Nanobody design against a Bacillota methionyl-tRNA formyltransferase

The site on this target, a Bacillota methionyl-tRNA formyltransferase or possibly one domain of it, posed a problem of mixed chemistry. Glutamates, lysines and an arginine lay among methionines and leucines, mostly on loops and strands. A binder had to cover nonpolar surface without stranding charged groups away from water. All structures and effects described here were predicted by a structural model and remain unverified by experiment.

Target sequence: MNIEIEPLFTERVDFDTFSKSDLRAVKIVNCEEVPKSSKLLKFTLDDGTNDERIILSGIKEFYRPEELIGKNVIAILNLPPRNMMGMESNGMLLSFECKVDGKEIVKLSFIDDGVIPGSKLY

Starting nanobody: DVQLVESGGGLVQPGGSLRLSCAASGDISSFYYIGWYRQAPGKQRELVATIYSTGGTWYADSVKGRFTISRDNAKNTVYLQMNSLRPEDTAVYYCNARVGSYIDDREDYWGQGTLVTVSS

Backbone model:
Amino acid sequence: MNIEIEPLFTERVDFDTFSKSDLRAVKIVNCEEVPKSSKLLKFTLDDGTNDERIILSGIKEFYRPEELIGKNVIAILNLPPRNMMGMESNGMLLSFECKVDGKEIVKLSFIDDGVIPGSKLY
Amino acid sequence: DVQLVESGGGLVQPGGSLRLSCAASGDISSFYYIGWYRQAPGKQRELVATIYSTGGTWYADSVKGRFTISRDNAKNTVYLQMNSLRPEDTAVYYCNARVGSYIDDREDYWGQGTLVTVSS
Repeated sequence: MNIEIEPLFTERVDFDTFSKSDLRAVKIVNCEEVPKSSKLLKFTLDDGTNDERIILSGIKEFYRPEELIGKNVIAILNLPPRNMMGMESNGMLLSFECKVDGKEIVKLSFIDDGVIPGSKLY
Repeated sequence: DVQLVESGGGLVQPGGSLRLSCAASGDISSFYYIGWYRQAPGKQRELVATIYSTGGTWYADSVKGRFTISRDNAKNTVYLQMNSLRPEDTAVYYCNARVGSYIDDREDYWGQGTLVTVSS
């Protein structure tokens, strides 16, 4: 079994640069397939505000929507919006990636159910 | 748009060396990794070596210490230096690049392959 994991960093990053990323716990309130897309799932997220946050993510081959609803994950919220399949995607869910025997493995950054949506990651 | 063109394959005797090149057209500055796969007749394609945008490298155990992957940013080219070649290294070698800044929205590009034959 050949496991490929990206080697650790070759450059250090200063804390001010790291801290510009707005990393938050978000709760998946809904998840659905995107029509006519082979790779996108649409996430409706509770980010701790009164407004629902929409993020699209190309992880359909790794997850069924029903297994994700109710889960808490880490997202970066302050990326520029992206237009994906005619919808605005506001942020990105964080994932872990490696390869096993040349096949890609992707896992979402699941976190404890006790973490309050909108809590900031430091 | 990215296109990958491999070169440098050929016939070589056991113990010999070859250097494969993978030239990219287009901007690969946002690549996540560029890697070499190989496929021998009747076998599944296998990952051989990877170079990441960070400069980190990975090698399959079967080639570790014999193969070296490197990148020339000025030429948009990735190399696979193959030393101490064995008949078991005989395969079509494919370059692959995974490109995209966002972890959840990346694209794969593949070259056409270049044949390496290691035979007496």

Numbering ran sequentially along each chain and followed no antibody scheme. All mutations were in the binder, and each candidate was compared with the parent sequence, the best design up to that point.

1. The model suggested that Y52R+R98H+D104G greatly hindered recognition of the target. In the parent, Y52 in CDR2 hydrogen-bonded to target E4, while in CDR3, R98 paired with target E97 and E104, and D104 with target R82. The candidate had no reliable docked structure, so the damage could not be traced to one mutation.

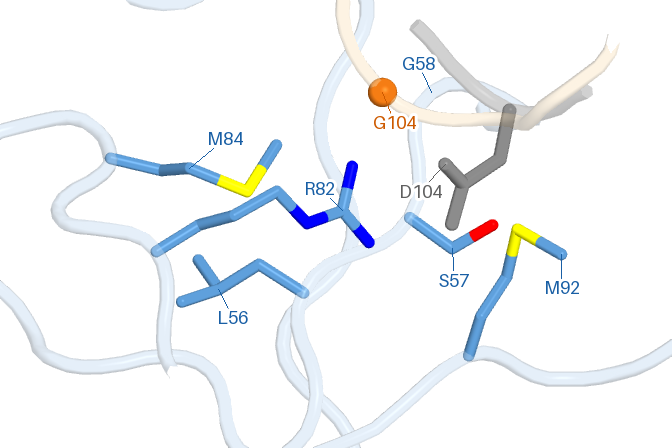
D104G laid onto the earlier pose near target S57, G58, R82 and M92, with the old side chain gray, the new one orange and target residues blue. Here and below, any dashes link polar atoms that lie close in one sampled model; a bond that most other predictions lack is treated as absent in the text.

2. With T50M+Y52L+R106P, the predicted outcome for binding was a steep decline. The mutations removed the CDR2 hydroxyls that bonded to target E4 and the CDR3 arginine that paired with target E97. Proline might also have restricted the loop, but no dependable pose emerged to show it.

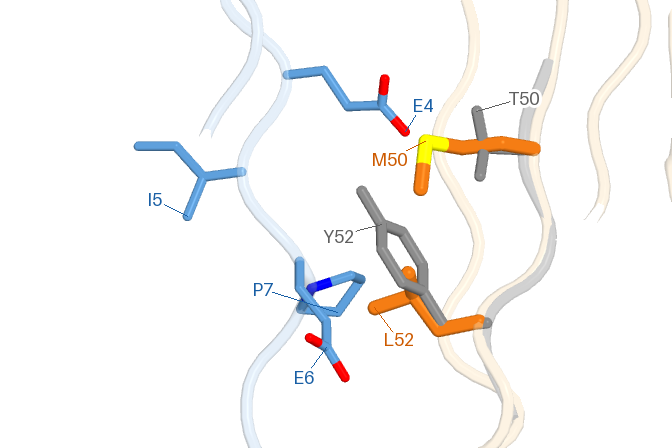
Y52L and T50M laid onto the earlier pose near target E4, E6 and P7.

3. T50N+G56Y+R98G: predicted binding deteriorated sharply versus the parent. T50 had bonded to target E4, G56 in CDR2 had only grazed target P7 and T10, and R98 had supplied salt bridges. Crowding or lost charge pairing could have been responsible, though the model could not place this candidate with confidence. The starting sequence remained the parent.

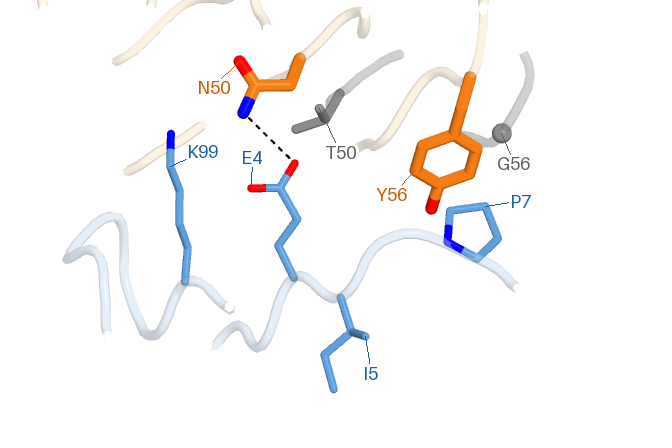
T50N and G56Y with target E4, I5, P7 and K99.

4. Next came Y33S, which gave about as tight a predicted binder as the parent. The CDR1 tyrosine had lain against target K99 and hydrogen-bonded to it. Serine made no lasting contact, and binder R98 ended up near the like charge of that lysine. The tyrosine thus seemed dispensable here, but the parent was kept.

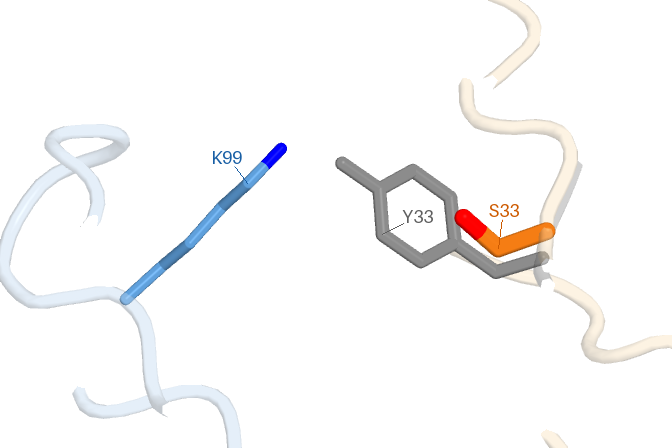
Y33S with target K99.

5. With I103R, computed binding stayed about level. This CDR3 position exchanged packing on target M92 and S95 for a salt bridge to target E104. Binder D105 gained a bridge to target R82 but left M84, and binder D104 lost contact with target G58 and M92. The gains and losses plausibly cancelled, and the mutation was not retained.

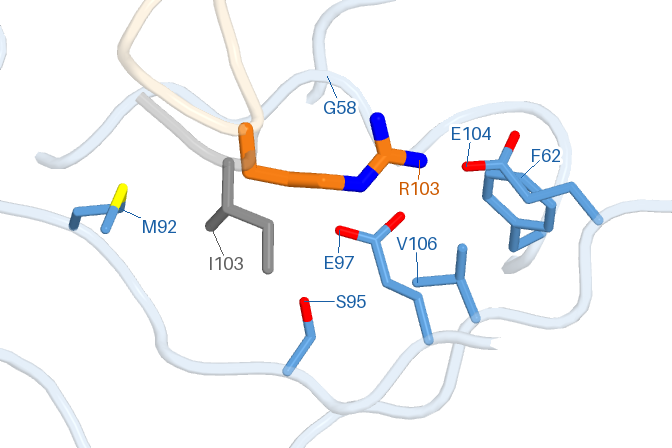
I103R with target M92, S95, E97 and E104.

6. Against the target, Y52F+S101P+I103S made for a better predicted binder. F52 kept the ring packing on target E4, E6 and P7 without the hydroxyl bond. In CDR3, P101 brushed target M92, where serine had made no stable contact. S103 still rested on that methionine and added hydrogen bonds to the backbone of target G58 and L93. A small polar residue may have let the loop settle against the target's main chain, although no mutation was isolated. This candidate became the parent.

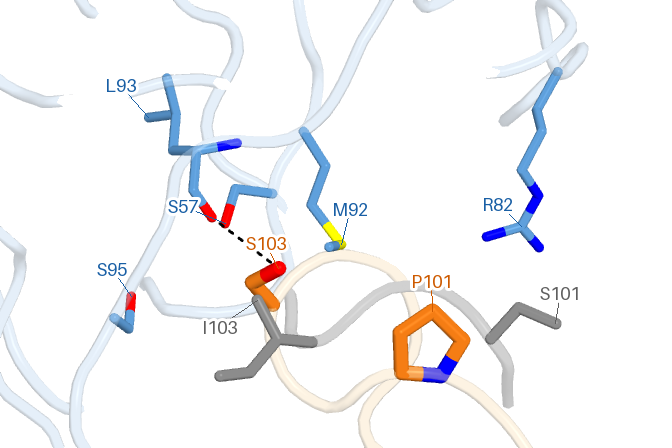
I103S and S101P, with the old binder laid onto the new pose, near target S57, M92, L93 and S95.

7. The model suggested that W58H severely weakened recognition. The CDR2 tryptophan had covered target N2, I3 and E4 and hydrogen-bonded to the I3 backbone. With histidine, no credible pose was found. The smaller ring probably could not provide the same combination of broad surface and well-placed donor, and tryptophan stayed.

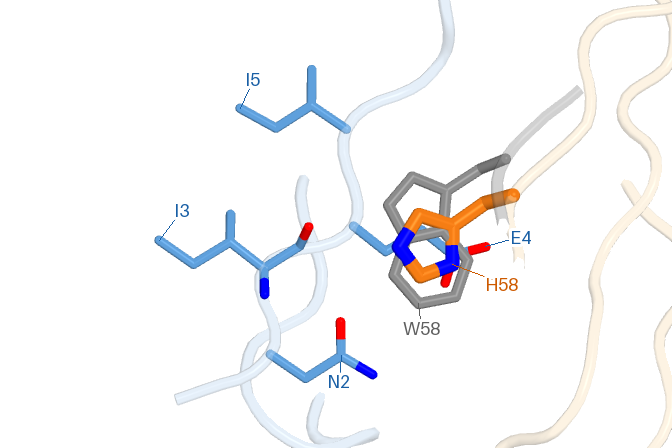
W58H with target N2, I3, E4 and I5.

8. For G55L+R98K+D105S, the predicted outcome was a decline. Position 55 in CDR2 made no persistent contact as either residue, and K98 preserved the bridge to target E104. S105 traded a salt bridge with target R82 for a hydrogen bond to the target G58 backbone. That trade was the clearest contact change, but the other mutations could have contributed. None was kept.

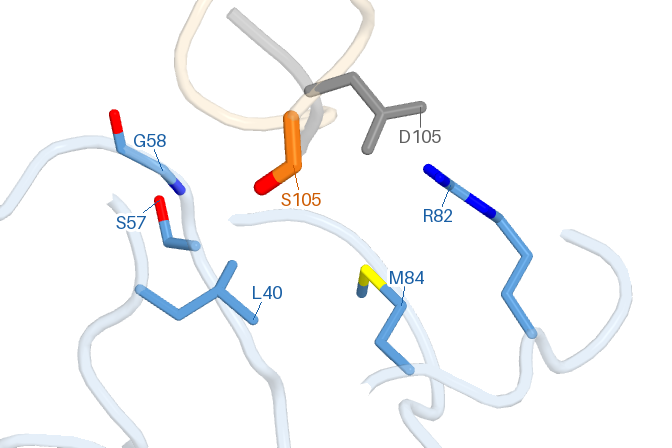
D105S with target S57, G58, R82 and M84.

9. Y33S+F52Y+Y102R: modelled binding fell below that of the parent. S33 again let go of target K99, and Y52 regained its bond to target E4. In CDR3, R102 replaced ring packing on target E97 with a backbone hydrogen bond to it and a salt bridge to target E104. These contacts did not readily explain the decline, and the parent stood.

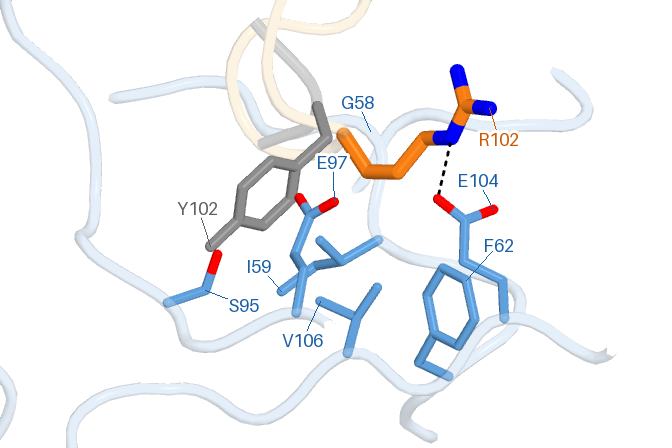
Y102R with target S95, E97, E104 and V106.

10. The candidate carrying T54S+Y102A+D105F was predicted to bind more tightly than the parent. S54 in CDR2 kept a hydrogen bond to target E6, though the backbone bond to target T10 was lost. A102 sat against target V106 and bonded through its backbone to target G58 and E97. F105 gave up the salt bridge to target R82 and packed among target L40, L56, R82, M84 and S89, while binder R106 gained a bridge to target E61. Burying a ring in this largely nonpolar patch was a plausible source of the gain, but credit could not be divided. All three mutations were carried forward.

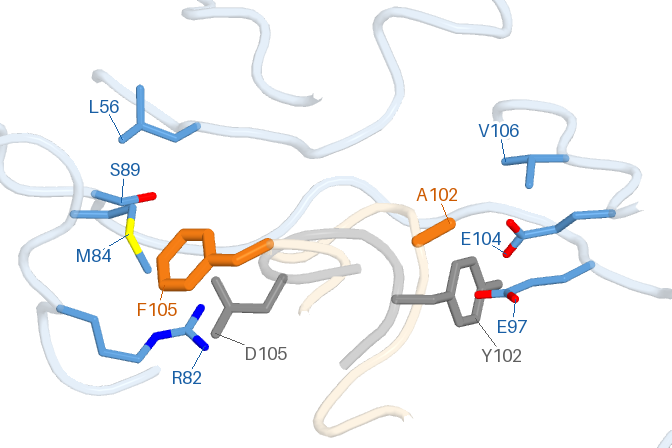
Y102A and D105F with target L56, R82, M84, S89, E97 and V106.

11. With Y32H, predicted binding went up. The CDR1 tyrosine had made only glancing contact with target E6 and E97, whereas histidine lay against E97 and hydrogen-bonded to it. The compact ring apparently put a donor where the carboxylate could use it. The gain came despite lost links from binder A102 to target G58 and binder D108 to target K39. This became the new parent.

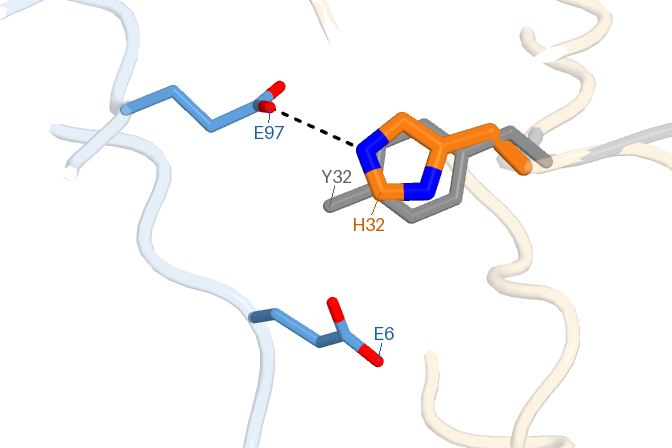
Y32H with target E6 and E97.

12. F52Y+A102G+S103I made for a much worse predicted binder. Y52 bonded to target E4 but no longer packed on it. G102 lost its hold on target E97 and V106. I103 packed on target I59 and V106 in place of hydrogen bonds to target S57, L93 and S95, and binder H32 shifted from target E97 to E6. The added packing seemingly could not replace that polar network, and the mutations were dropped.

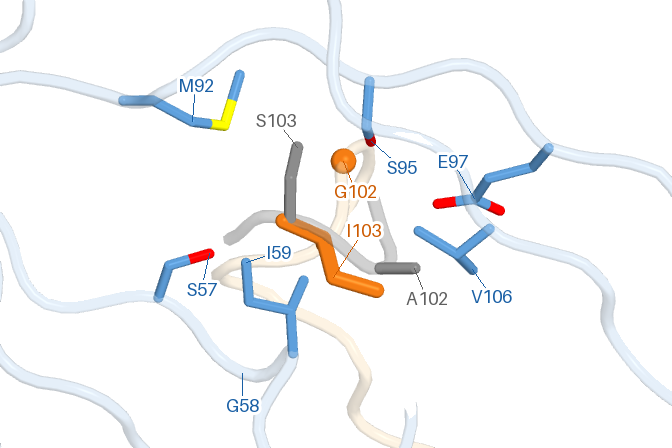
S103I and A102G with target S57, I59, S95, E97 and V106.

13. The model suggested that R98L hindered recognition. Leucine could not form the arginine's bridge to target E104 and only skimmed target K99. Binder H32 also left target E97, which paired with binder R106 instead, and binder F105 lost contact with target S89. A positive charge here probably suited the acidic surroundings and helped hold neighboring contacts in place. Arginine was retained.

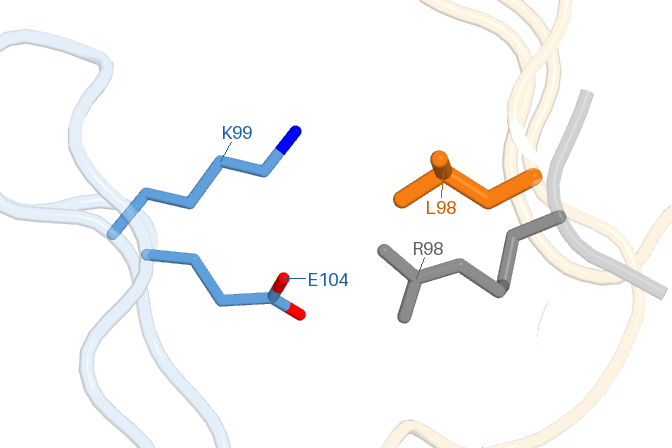
R98L with target K99 and E104.

14. For F52Y+D104P+F105D, the computed outcome was a large decline. Y52 again bonded to target E4. P104, which had no backbone NH, lost the main-chain bond to target G58 along with contacts to target R82 and M92. D105 paired with target R82 but vacated the nonpolar patch. Binder H32 and S54 also lost their bonds to target E97 and E6. Several causes were possible, and the parent was unchanged.

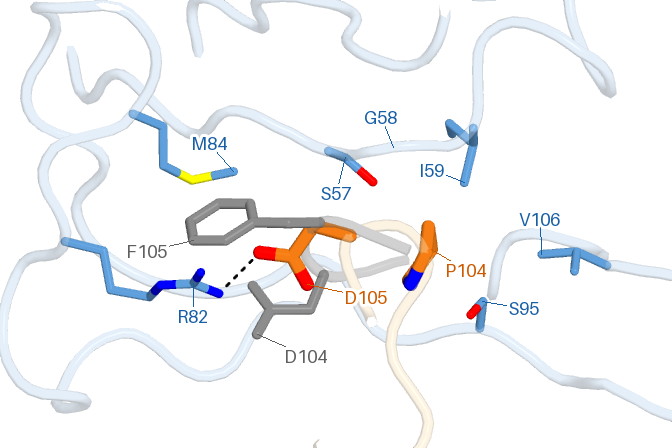
F105D and D104P with target S57, G58, R82 and M84.

15. D104Y: predicted binding held roughly steady. Tyrosine gave up the salt bridge to target R82 but kept the backbone bond to target G58 and the packing on M92, and it reached target L79. The charge therefore appeared replaceable, at least when extra packing compensated. Aspartate stayed in the parent.

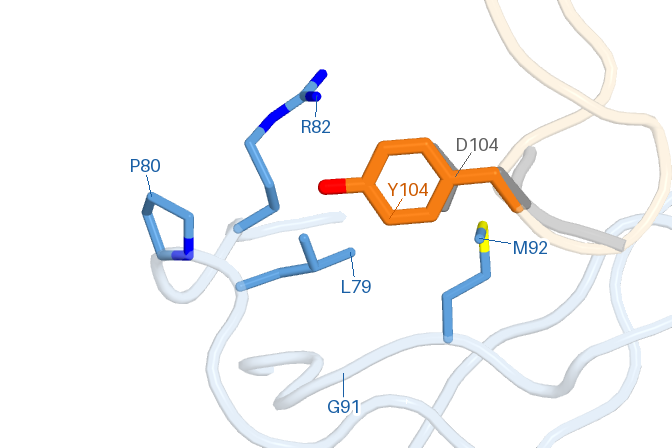
D104Y with target L79, P80, R82 and M92.

16. The candidate with F52Y+A102Y+F105D was predicted to bind far more loosely than the parent. Y52 added the bond to target E4 and kept its packing. Y102 moved away from target E97 and V106 toward L79, R82 and M92, and D105 again exchanged ring packing for a bridge to target R82. The result fitted a preference for alanine at 102 and phenylalanine at 105, without separating their effects from that of F52Y.

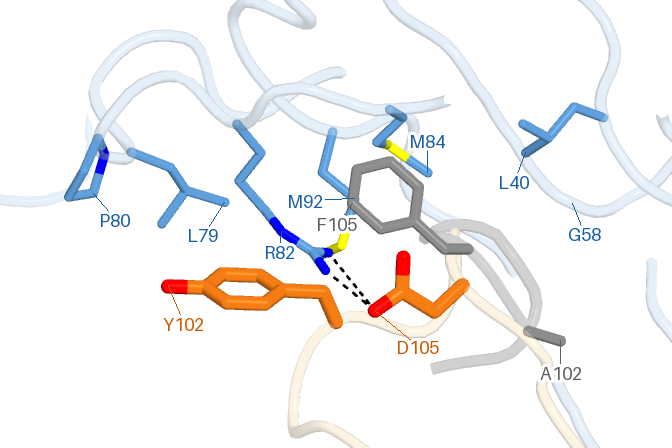
F105D and A102Y with target L40, L79, R82, M84 and M92.

The best design overall was candidate 11, carrying Y32H+Y52F+T54S+S101P+Y102A+I103S+D105F. It had a confidently modelled interface and was predicted to bind far better than the starting nanobody.

Final sequence: DVQLVESGGGLVQPGGSLRLSCAASGDISSFHYIGWYRQAPGKQRELVATIFSSGGTWYADSVKGRFTISRDNAKNTVYLQMNSLRPEDTAVYYCNARVGPASDFREDYWGQGTLVTVSS

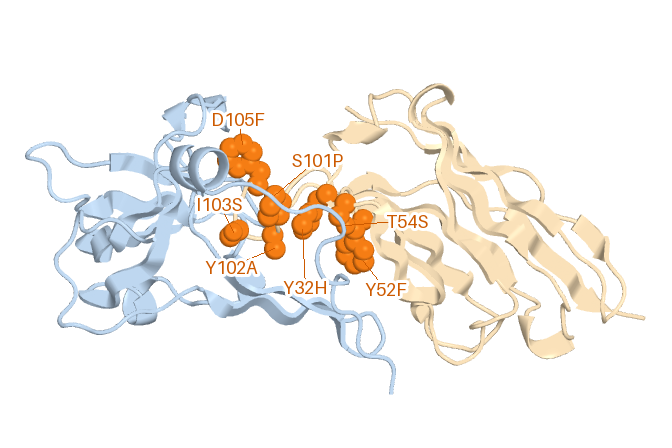
The final complex, with the target pale blue, the binder pale orange and side chains that differ from the start as orange spheres.

The predictions favored a binder that covered the target's N-terminal stretch with W58 and F52, supported by hydroxyls at 50 and 54. On the acidic surface, they favored histidine at binder position 32 for target E97 and a positive charge at 98 for target E104. In the rest of CDR3, they favored small residues at 102 and 103 that bonded closely to the target, followed by phenylalanine at 105 against target L56, R82 and M84. Binder position 33 tolerated serine, and 104 tolerated tyrosine with its backbone bond intact.

The clearest changes to avoid were histidine at 58 and leucine at 98. Glycine or proline at 104 and a return to aspartate at 105 or tyrosine at 52 also accompanied poorer predictions, but only in combination with other mutations. A new salt bridge was no guarantee of better predicted binding, particularly where it displaced nonpolar packing.